BrnT family toxin, a bacterial protein

Target sequence: MISWSRPCTFAAVHITGFHWDEGNINKSPEKHNVENWECEQIFFNEPLIILDDPKHSLTEKRWAVFGKTEAYRLIIVIFTKRGKLLRVISAIDMNQKERQFYEKNG
Starting antibody Fv, heavy and light chains, each numbered sequentially: VH: EVQLVESGGSVVQPGRALRLSCAASGITFSKYAMYWVRQAPGKGLEWLGYISYFGTLKYYADSVKGRFTISRDNSKNTLYLQMNSLRIEDTAVYYCAKSKNQVKKPGSGMDVWGQGTTVTVSS VL: QSVLTQPRSVSGSPGQSVTISCTGTSSDIGRYNAVSWYQQHPGKAPKFMIYDVSKRASGVPDRFSGSKSGNTASLIISGLQAEDEADYYCSSYARGNPSVFGGGTQLTVL

This is the structural model for those sequences.
């Protein structure tokens, strides 16, 4: 069972912020209507489910995090690490199958 | 109990700068996004800006963008508003507010507000 | 910057119901479920009343309720009491802005 305390404890202990630049600041808002503050929010709400991203990058390891925003919007954030910073690559709303997975395992 | 206390409001001339502070107590400050909101005399509430948990994401109202800077020091439980190039229309009561959201009790909005600090810009 | 539209004033008699509307667009109220309502008495800081469209904040009487339909949110106050006389503000997420406020509604209790 994946619980808030393990994903949040890992992120809180090892992470000091998020990395935003011109390469990612407009991507999720423009493509998927997910705001950057929504992406940050899900790392602070229970439950979080973090999975390895099966679509690998040749250069950086990626993860997918399933979570909910402050306003209970269910999203998936694809991210990587840059030192102690998290870098959002993209974010999308969960589809029906993904919501069922999140609700069952959360 | 959670408290937010603004300070630094004063009477200043146009073109000057002023820095406001908002001291937080009774919470783990770094777990909350923070807001600045102002209210001119006899007018409504105007959102000014937002700063995320780690301070790495900031948003500003168009009316203050480029002149005001939001920052936070999580080690001192303090939120700041640096106001440069002040104008007469910046005269207002300035409030800080915290996000409602908690790890096990999600929610949007501004659940705790300070008492406000007054800035008067006049020649 | 977007401003949500509220009526300038509303009034009601003790014991009756009033509705305060808050109209936005598909880029704010119509897109997000993050509507909040604040009550402000003269000389006081705003008080958090309703969040996430319809949830009451701690200590708020159940005669206060919230809803939305399309791009319009509503605050409904039933069983109106003298202390409800105040200004009321809505807020929401908007595209590119984590918060935008309505212009405020002055509620008078007759």
């Amino acid at each position: 069972m994946i619980s808030w305390s393990r994903p949040c404890t890992f992120a809180a202990v090892h992470i000091t912020g998020f990395h935003w630049d011109e390469g990612n600041i407009n991507k999720s808002p423009e493509k998927h209507n997910v705001e950057n503050w929504e992406c940050e929010q899900i790392f602070f709400n229970e439950p979080l489910i973090i999975l390895d991203d099966p679509k690998h990058s040749l250069t950086e390891k990626r993860w997918a995090v399933f979570g909910k925003t402050e306003a209970y919007r269910l999203i998936i954030v694809i991210f990587t690490k840059r030192g102690k910073l998290l870098r959002v690559i993209s974010a999308i709303d969960m589809n029906q199958k993904e919501r069922q997975f999140y609700e069952k395992n959360g | 109990e959670v408290q937010l206390v603004e300070s630094g409001g004063s009477v200043v001339q146009p073109g000057r700068a002023l820095r406001l502070s908002c001291a937080a107590s009774g919470i783990t400050f770094s777990k909350y996004a923070m807001y600045w909101v102002r209210q001119a005399p006899g007018k409504g509430l105007e959102w000014l800006g937002y700063i995320s948990y780690f301070g790495t994401l900031k948003y500003y109202a168009d009316s203050v963008k480029g002149r005001f800077t939001i920052s936070r020091d999580n080690s001192k439980n303090t939120l700041y508003l640096q106001m440069n190039s002040l104008r007469i229309e910046d005269t207002a009561v300035y409030y800080c507010a915290k996000s409602k959201n908690q790890v096990k009790k999600p929610g949007s909005g501004m659940d705790v507000w300070g008492q406000g600090t007054t800035v008067t810009v006049s020649s | 910057q977007s401003v949500l539209t509220q009526p300038r004033s509303v009034s009601g008699s003790p014991g009756q119901s009033v509705t305060i509307s808050c109209t936005g667009t598909s880029s704010d109220i119509g897109r997000y479920n993050a509507v909040s309502w604040y009550q402000q008495h003269p000389g006081k800081a705003p008080k958090f009343m309703i969040y996430d469209v319809s949830k009451r904040a701690s200590g708020v009487p159940d005669r206060f309720s919230g809803s939305k339909s399309g791009n319009t949110a509503s605050l409904i106050i039933s069983g109106l009491q003298a202390e409800d006389e105040a200004d009321y503000y809505c807020s929401s997420y908007a595209r590119g802005n984590p918060s935008v406020f309505g212009g405020g509604t002055q509620l008078t209790v007759l």

Every structure and every binding effect described here was computed; none was measured.

## Light N97S

The first variant carried light N97S, a substitution in CDR-L3. Relative to the template, here the starting design, predicted binding persisted essentially unchanged. Light Asn97 had only grazed the toxin's Trp37, and Ser97 did the same. Elsewhere, heavy Pro106 lost its contact with target Lys68, with no visible cost. One small polar side chain had replaced another at the edge of the interface, so there was probably little to gain or lose. The template stayed as it was.

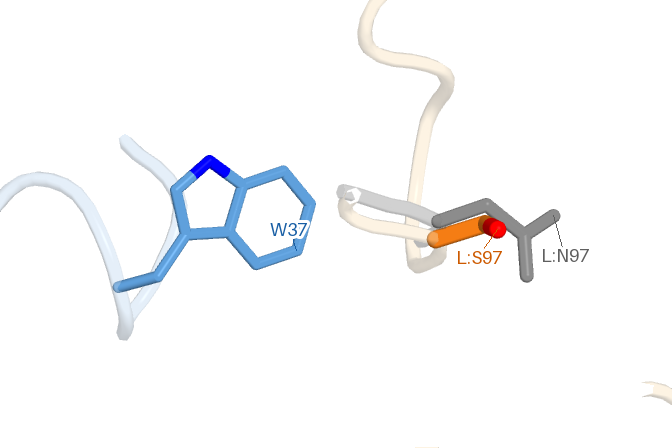
Close-up of light N97S, with the old side chain in gray, the new one in orange and the target's Trp37 in blue. Dashes in these pictures mark polar contacts in a single prediction; the discussion ignores those that don't recur across predictions.

## Heavy S99K

Next came heavy S99K, near the start of CDR-H3. With S99K present, the binder's hold on the target was predicted to loosen greatly. Heavy Ser99 had lightly touched the toxin's Glu70. A lysine might have been expected to pair with that acid, but the model could not place Lys99 with any confidence, so no new contact can be read. The loop already had lysines on both sides of this position, and a third neighboring positive charge may have been hard to accommodate. The substitution was dropped.

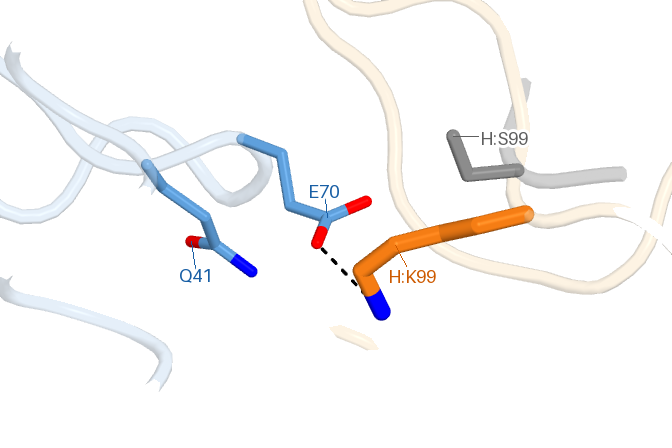
Close-up of heavy S99K, with the target's Gln41 and Glu70.

## Light N97H

Light N97H returned to the CDR-L3 position beside target Trp37. The modeled complex suggested that N97H, versus the template, greatly loosened binding to the target. His97 still only grazed Trp37, so the local contact does not explain the drop. The losses lay in the heavy chain: Tyr53 gave up its contact with target Gln41 and its hydrogen bond to Glu70, and Val103 lost its backbone-to-backbone hydrogen bond with Glu46. Histidine is bulkier than asparagine or serine, and its size may have disturbed the way the two chains sat on the toxin. The template was kept.

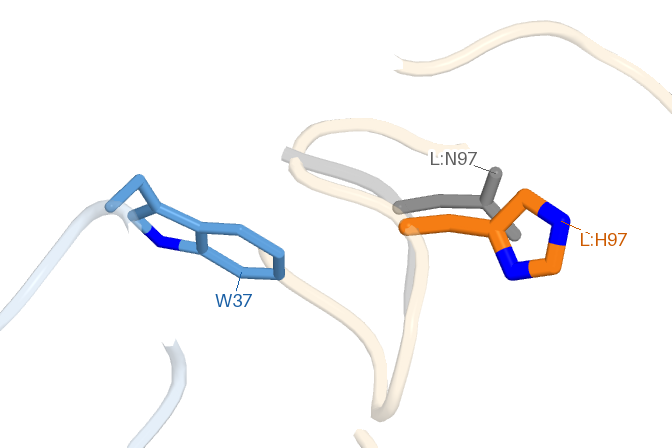
Close-up of light N97H, with the target's Trp37.

## Heavy V103T

This variant carried heavy V103T, in the middle of CDR-H3. Relative to the template, predicted binding deteriorated sharply. Heavy Val103 had lain against the toxin's Glu46 and shared a backbone-to-backbone hydrogen bond with it. Threonine is close to valine in size but adds a hydroxyl group, a modest change for so large an effect. The model gave no trustworthy placement for Thr103, so the contacts leave the result unexplained. Val103 remained in the template.

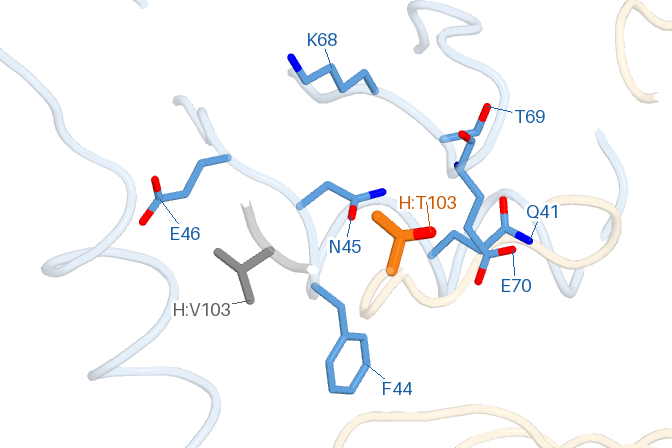
Close-up of heavy V103T laid onto the earlier design's pose, with the target's Gln41, Phe44, Asn45, Glu46, Lys68, Thr69 and Glu70.

## Heavy T56S

The substitution here was heavy T56S, in CDR-H2. With T56S present, the binder's hold on the target was predicted to tighten. The side chain of heavy Thr56 had made a hydrogen bond to the backbone of the toxin's Phe18. Ser56 kept that bond and also came into contact with Phe18. Farther away, heavy Ser108 gained a contact with target Glu70, while heavy Tyr53 lost its hydrogen bond to the same residue. Serine keeps the hydroxyl and sheds a methyl group, which may have eased the fit against Phe18. T56S was carried forward into a new template.

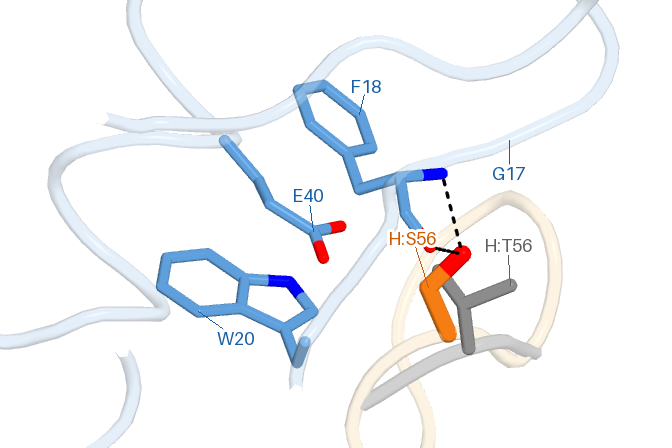
Close-up of heavy T56S, with the target's Gly17, Phe18, Trp20 and Glu40.

## Heavy S99N + K104R + K105D

Three CDR-H3 substitutions were then combined: heavy S99N, K104R and K105D. The modeled complex suggested that the trio, versus the template, greatly loosened binding to the target. Beforehand, Lys104 had lightly touched the toxin's Glu46, while Ser99 and Lys105 had no lasting contact. None of the three new side chains could be placed reliably. The set made the loop less positive overall, which may suit a surface containing Glu46 and Glu70 poorly, but this variant alone cannot say which substitution did the damage. All three were set aside.

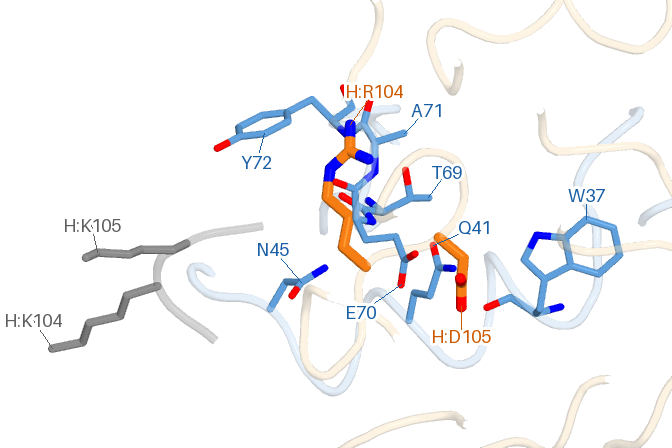
Close-up of heavy K104R and K105D laid onto the earlier design's pose, with the target's Trp37, Gln41, Asn45, Thr69, Glu70, Ala71 and Tyr72.

## Heavy K105D

Heavy K105D was then tested alone. Relative to the template, predicted binding again deteriorated sharply, so this substitution was enough by itself to cause a large loss. Lys105 had made no steady contact with the toxin, and the model offered no dependable position for Asp105. The likeliest reason is charge: aspartate puts a negative group in a loop that meets the acidic residues Glu46 and Glu70. The template kept Lys105.

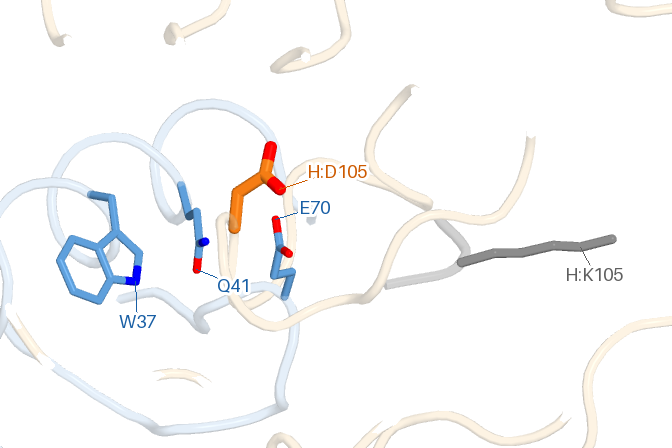
Close-up of heavy K105D laid onto the earlier design's pose, with the target's Trp37, Gln41 and Glu70.

## Heavy K104R

Heavy K104R was also tested alone. With K104R present, the binder's hold on the target was predicted to loosen greatly. Lys104 had just touched the toxin's Glu46, and arginine would keep the positive charge that suits an acid. Charge therefore cannot account for the loss. Arginine is larger, and its bulk may have been unwelcome, but Arg104 had no reliable placement and the contacts do not settle the matter. Lys104 stayed.

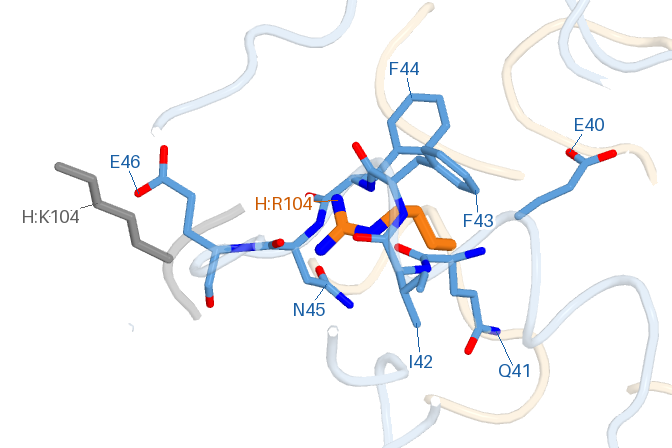
Close-up of heavy K104R laid onto the earlier design's pose, with the target's Glu40, Gln41, Ile42, Phe43, Phe44, Asn45 and Glu46.

## Heavy M110L + light R31Y + light N97S

This variant joined heavy M110L, late in CDR-H3, to light R31Y in CDR-L1 and light N97S in CDR-L3. The modeled complex suggested that the combination, versus the template, tightened binding to the target. Light Arg31 had contacted the toxin's Asn33 and hydrogen-bonded to it. Tyr31 kept contact with Asn33, now bonding to its backbone, and added both contact and a hydrogen bond with target Arg73. In exchange, light Tyr32 lost its contact and hydrogen bond with Glu35.

Replacing an arginine that faced another arginine with a neutral aromatic residue plausibly helped. Still, the credit is shared: Leu110, like Met110, had no steady contact, Ser97 merely grazed Trp37 as Asn97 had, and R31Y was not tested alone. All three substitutions entered the new template.

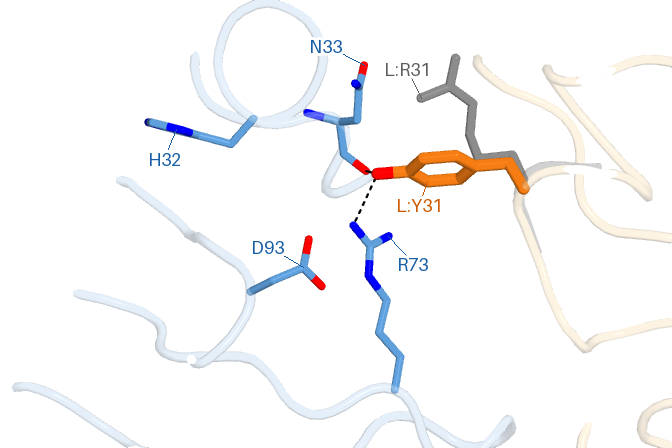
Close-up of light R31Y, with the target's His32, Asn33, Arg73 and Asp93.

## Heavy S99N

Heavy S99N was now tried by itself on the new template. Relative to that template, predicted binding persisted at about the same level. Ser99 had lightly touched the toxin's Glu70, whereas Asn99 formed a hydrogen bond with it. Asparagine is polar and uncharged, so it could engage the acid without adding another positive charge to the loop. The extra bond nevertheless brought no clear predicted benefit, perhaps because it lay at the margin of the interface. Ser99 was retained.

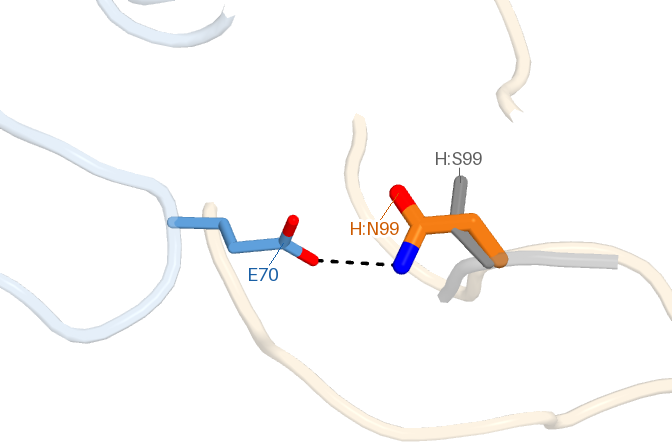
Close-up of heavy S99N, with the target's Glu70.

## Heavy Y50F + heavy N101T + light Y31H

Here heavy Y50F in CDR-H2, heavy N101T in CDR-H3 and light Y31H in CDR-L1 were introduced together. With all three present, the binder's hold on the target was predicted to loosen greatly. In the template, heavy Tyr50 lay against the toxin's Trp37, heavy Asn101 hydrogen-bonded to Asn45 and touched Glu70, and light Tyr31 engaged Asn33 and Arg73. None of the replacements had a trustworthy position. Phenylalanine retains the aromatic ring of Tyr50 but loses its hydroxyl, while the other two substitutions alter hydrogen-bonding side chains. The loss cannot be divided among them, and the template was unchanged.

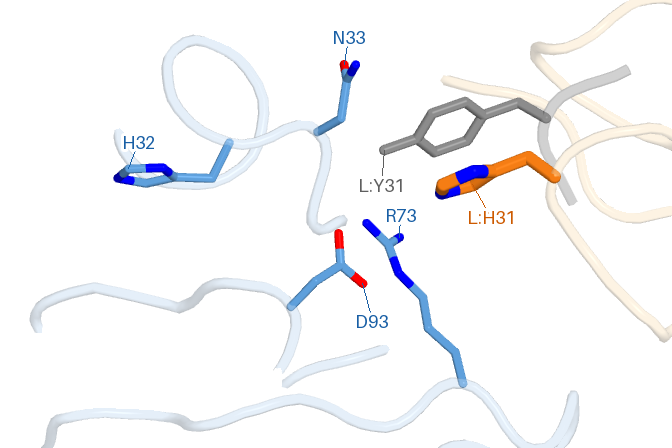
Close-up of light Y31H, with the target's His32, Asn33, Arg73 and Asp93.

## Light Y31L

Light Y31L changed only the CDR-L1 tyrosine. The modeled complex suggested that Y31L, versus the template, greatly loosened binding to the target. Tyr31 had touched both Asn33 and Arg73 of the toxin, with hydrogen bonds to the backbone of the first and to the second. Leucine has neither an aromatic ring nor a polar group, so its side chain could not replace those bonds. That probably mattered, although Leu31 was not placed confidently enough to show what remained. Tyr31 was kept.

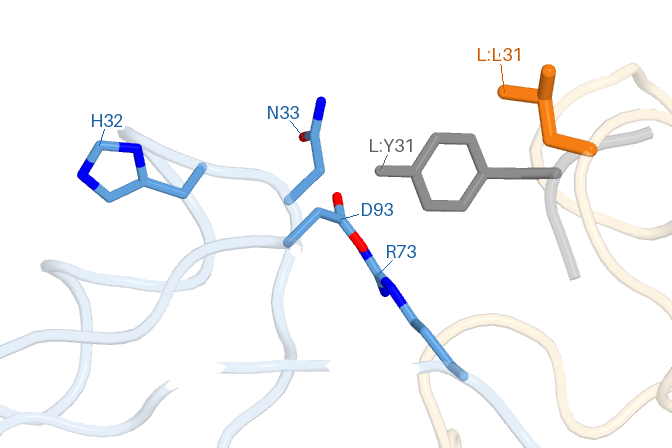
Close-up of light Y31L laid onto the earlier design's pose, with the target's His32, Asn33, Arg73 and Asp93.

## Heavy V103T on the current template

Heavy V103T was tried again, now alongside heavy T56S and M110L and light R31Y and N97S. Relative to this template, predicted binding improved. Thr103 preserved Val103's contact with the toxin's Glu46 and the backbone-to-backbone hydrogen bond there. Its side chain also formed a new hydrogen bond to the backbone of target Phe44, which valine, lacking a polar group, could not do. That bond offers a plausible reason for the gain. The same substitution had brought a large predicted loss in the starting design, so its value appears to depend on the surrounding sequence; which earlier change made the difference is unknown. V103T joined the template.

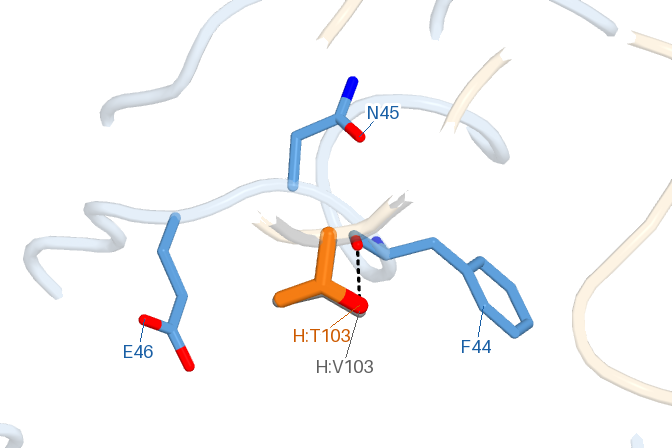
Close-up of heavy V103T on the later template, with the target's Phe44, Asn45 and Glu46.

## Light S97T

Light S97T revisited the CDR-L3 position near target Trp37. With S97T present, the binder's hold on the target was predicted to stay about the same. Thr97 grazed Trp37 just as Ser97 had. The two side chains are both small and carry a hydroxyl, which fits the lack of any clear effect at so peripheral a contact. Ser97 remained in the template.

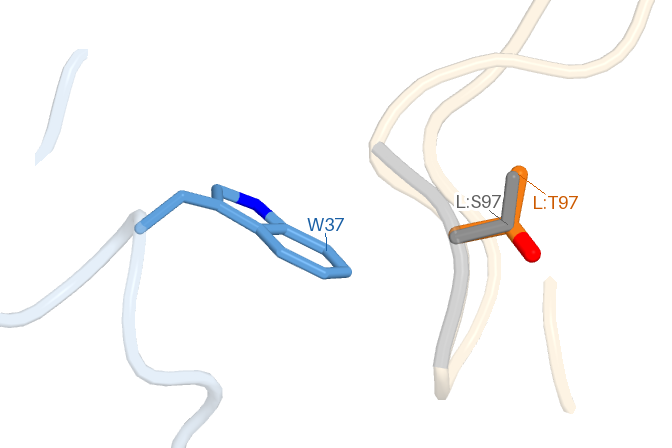
Close-up of light S97T, with the target's Trp37.

## Heavy Y53F + Y59R + N101T

Three heavy-chain substitutions were combined here: Y53F and Y59R in CDR-H2, and N101T in CDR-H3. The modeled complex suggested that the set, versus the template, greatly loosened binding to the target. Tyr53 had rested against the toxin's Glu40, Gln41 and Phe44, Tyr59 against Trp37, and Asn101 had bonded to Asn45 while touching Glu70. None of the new side chains was placed reliably. Y59R exchanged an aromatic side chain for a charged one beside a tryptophan, a plausible source of trouble, but the combination does not isolate it. The template was retained.

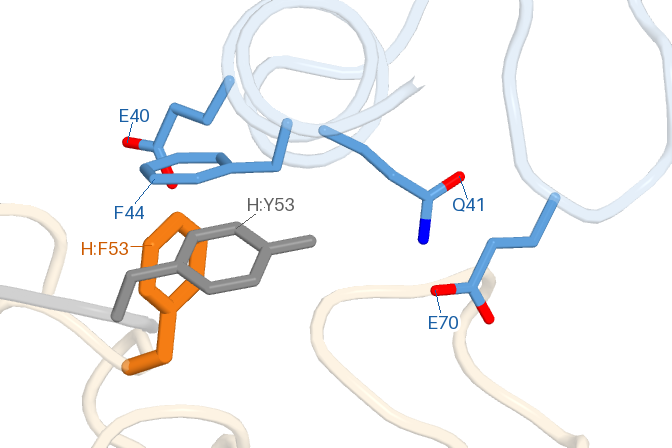
Close-up of heavy Y53F, with the target's Glu40, Gln41, Phe44 and Glu70.

## Heavy N101T + heavy P106G + light Y31R

The last variant combined heavy N101T and P106G, both in CDR-H3, with light Y31R. Relative to the template, predicted binding deteriorated, though less drastically than in the worst cases. Thr101 lost Asn101's steady contacts with the toxin's Asn45 and Glu70. Gly106 only grazed Glu70, where Pro106 had also met Lys68 and Tyr72. Arg31 held Asn33 but no longer reached Arg73, and heavy Thr103 lost its contacts with Phe44 and Glu46.

There were gains too: heavy Tyr53 bonded to Glu70, the backbone of heavy Lys104 to Lys68, and light Tyr32 to Glu35. They did not offset the predicted loss. Glycine's lack of a side chain probably contributed, but the three effects remain entangled. The template stood.

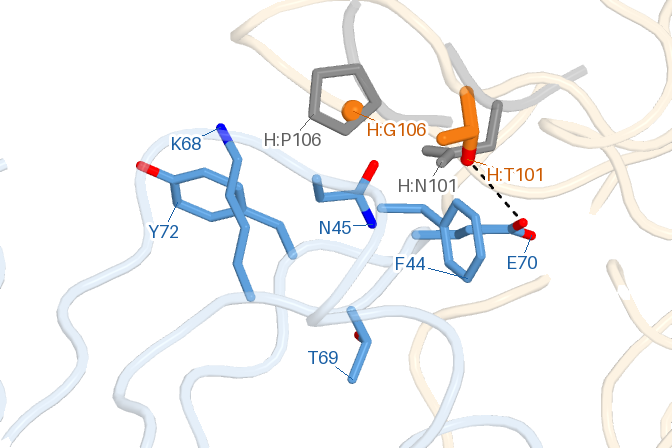
Close-up of heavy P106G and N101T, with the target's Phe44, Asn45, Lys68, Thr69, Glu70 and Tyr72.

## The final design

The best design overall was therefore the template set by the second V103T variant. It carried heavy T56S, V103T and M110L with light R31Y and N97S, and was predicted to bind far better than the starting design.

Final heavy and light chains: VH: EVQLVESGGSVVQPGRALRLSCAASGITFSKYAMYWVRQAPGKGLEWLGYISYFGSLKYYADSVKGRFTISRDNSKNTLYLQMNSLRIEDTAVYYCAKSKNQTKKPGSGLDVWGQGTTVTVSS VL: QSVLTQPRSVSGSPGQSVTISCTGTSSDIGYYNAVSWYQQHPGKAPKFMIYDVSKRASGVPDRFSGSKSGNTASLIISGLQAEDEADYYCSSYARGSPSVFGGGTQLTVL

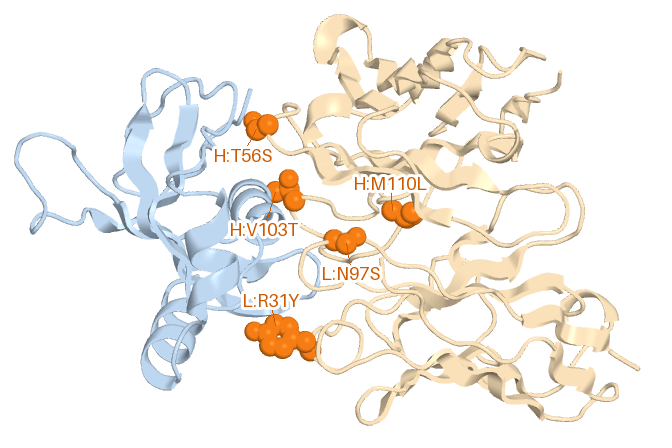
The whole final complex, with the target in pale blue, the binder in pale orange and the side chains that differ from the start shown as orange spheres.

## What this target wants from a binder

The predictions favor an aromatic and nonpolar CDR-H2 surface around the toxin's Trp37 and Phe18. In the final model, heavy Tyr50, Leu57 and Tyr59 meet Trp37, as do light Tyr93 and Pro98, while heavy Phe54 covers Phe18 and Phe44. Changes to Tyr50, Tyr53 and Tyr59 appeared only in losing combinations, so keeping them is prudent rather than proven. At heavy 56, a small hydroxyl side chain suits the Phe18 backbone, with serine favored over threonine.

CDR-H3 should keep its lysines at 104 and 105: arginine at the first and aspartate at the second each brought a large predicted loss alone. Position 99 accepted serine or asparagine but not lysine. Threonine at 103 is favored only in the later sequence context. Asn101 and Pro106 make useful-looking contacts, but their replacements were never tested alone.

In the light chain, tyrosine is the favored residue at 31, where it reaches both Asn33 and Arg73; leucine was clearly disfavored, while histidine and arginine failed only in company. Position 97 wants something small and polar. Asparagine, serine and threonine were predicted to be nearly interchangeable there, and histidine is best avoided.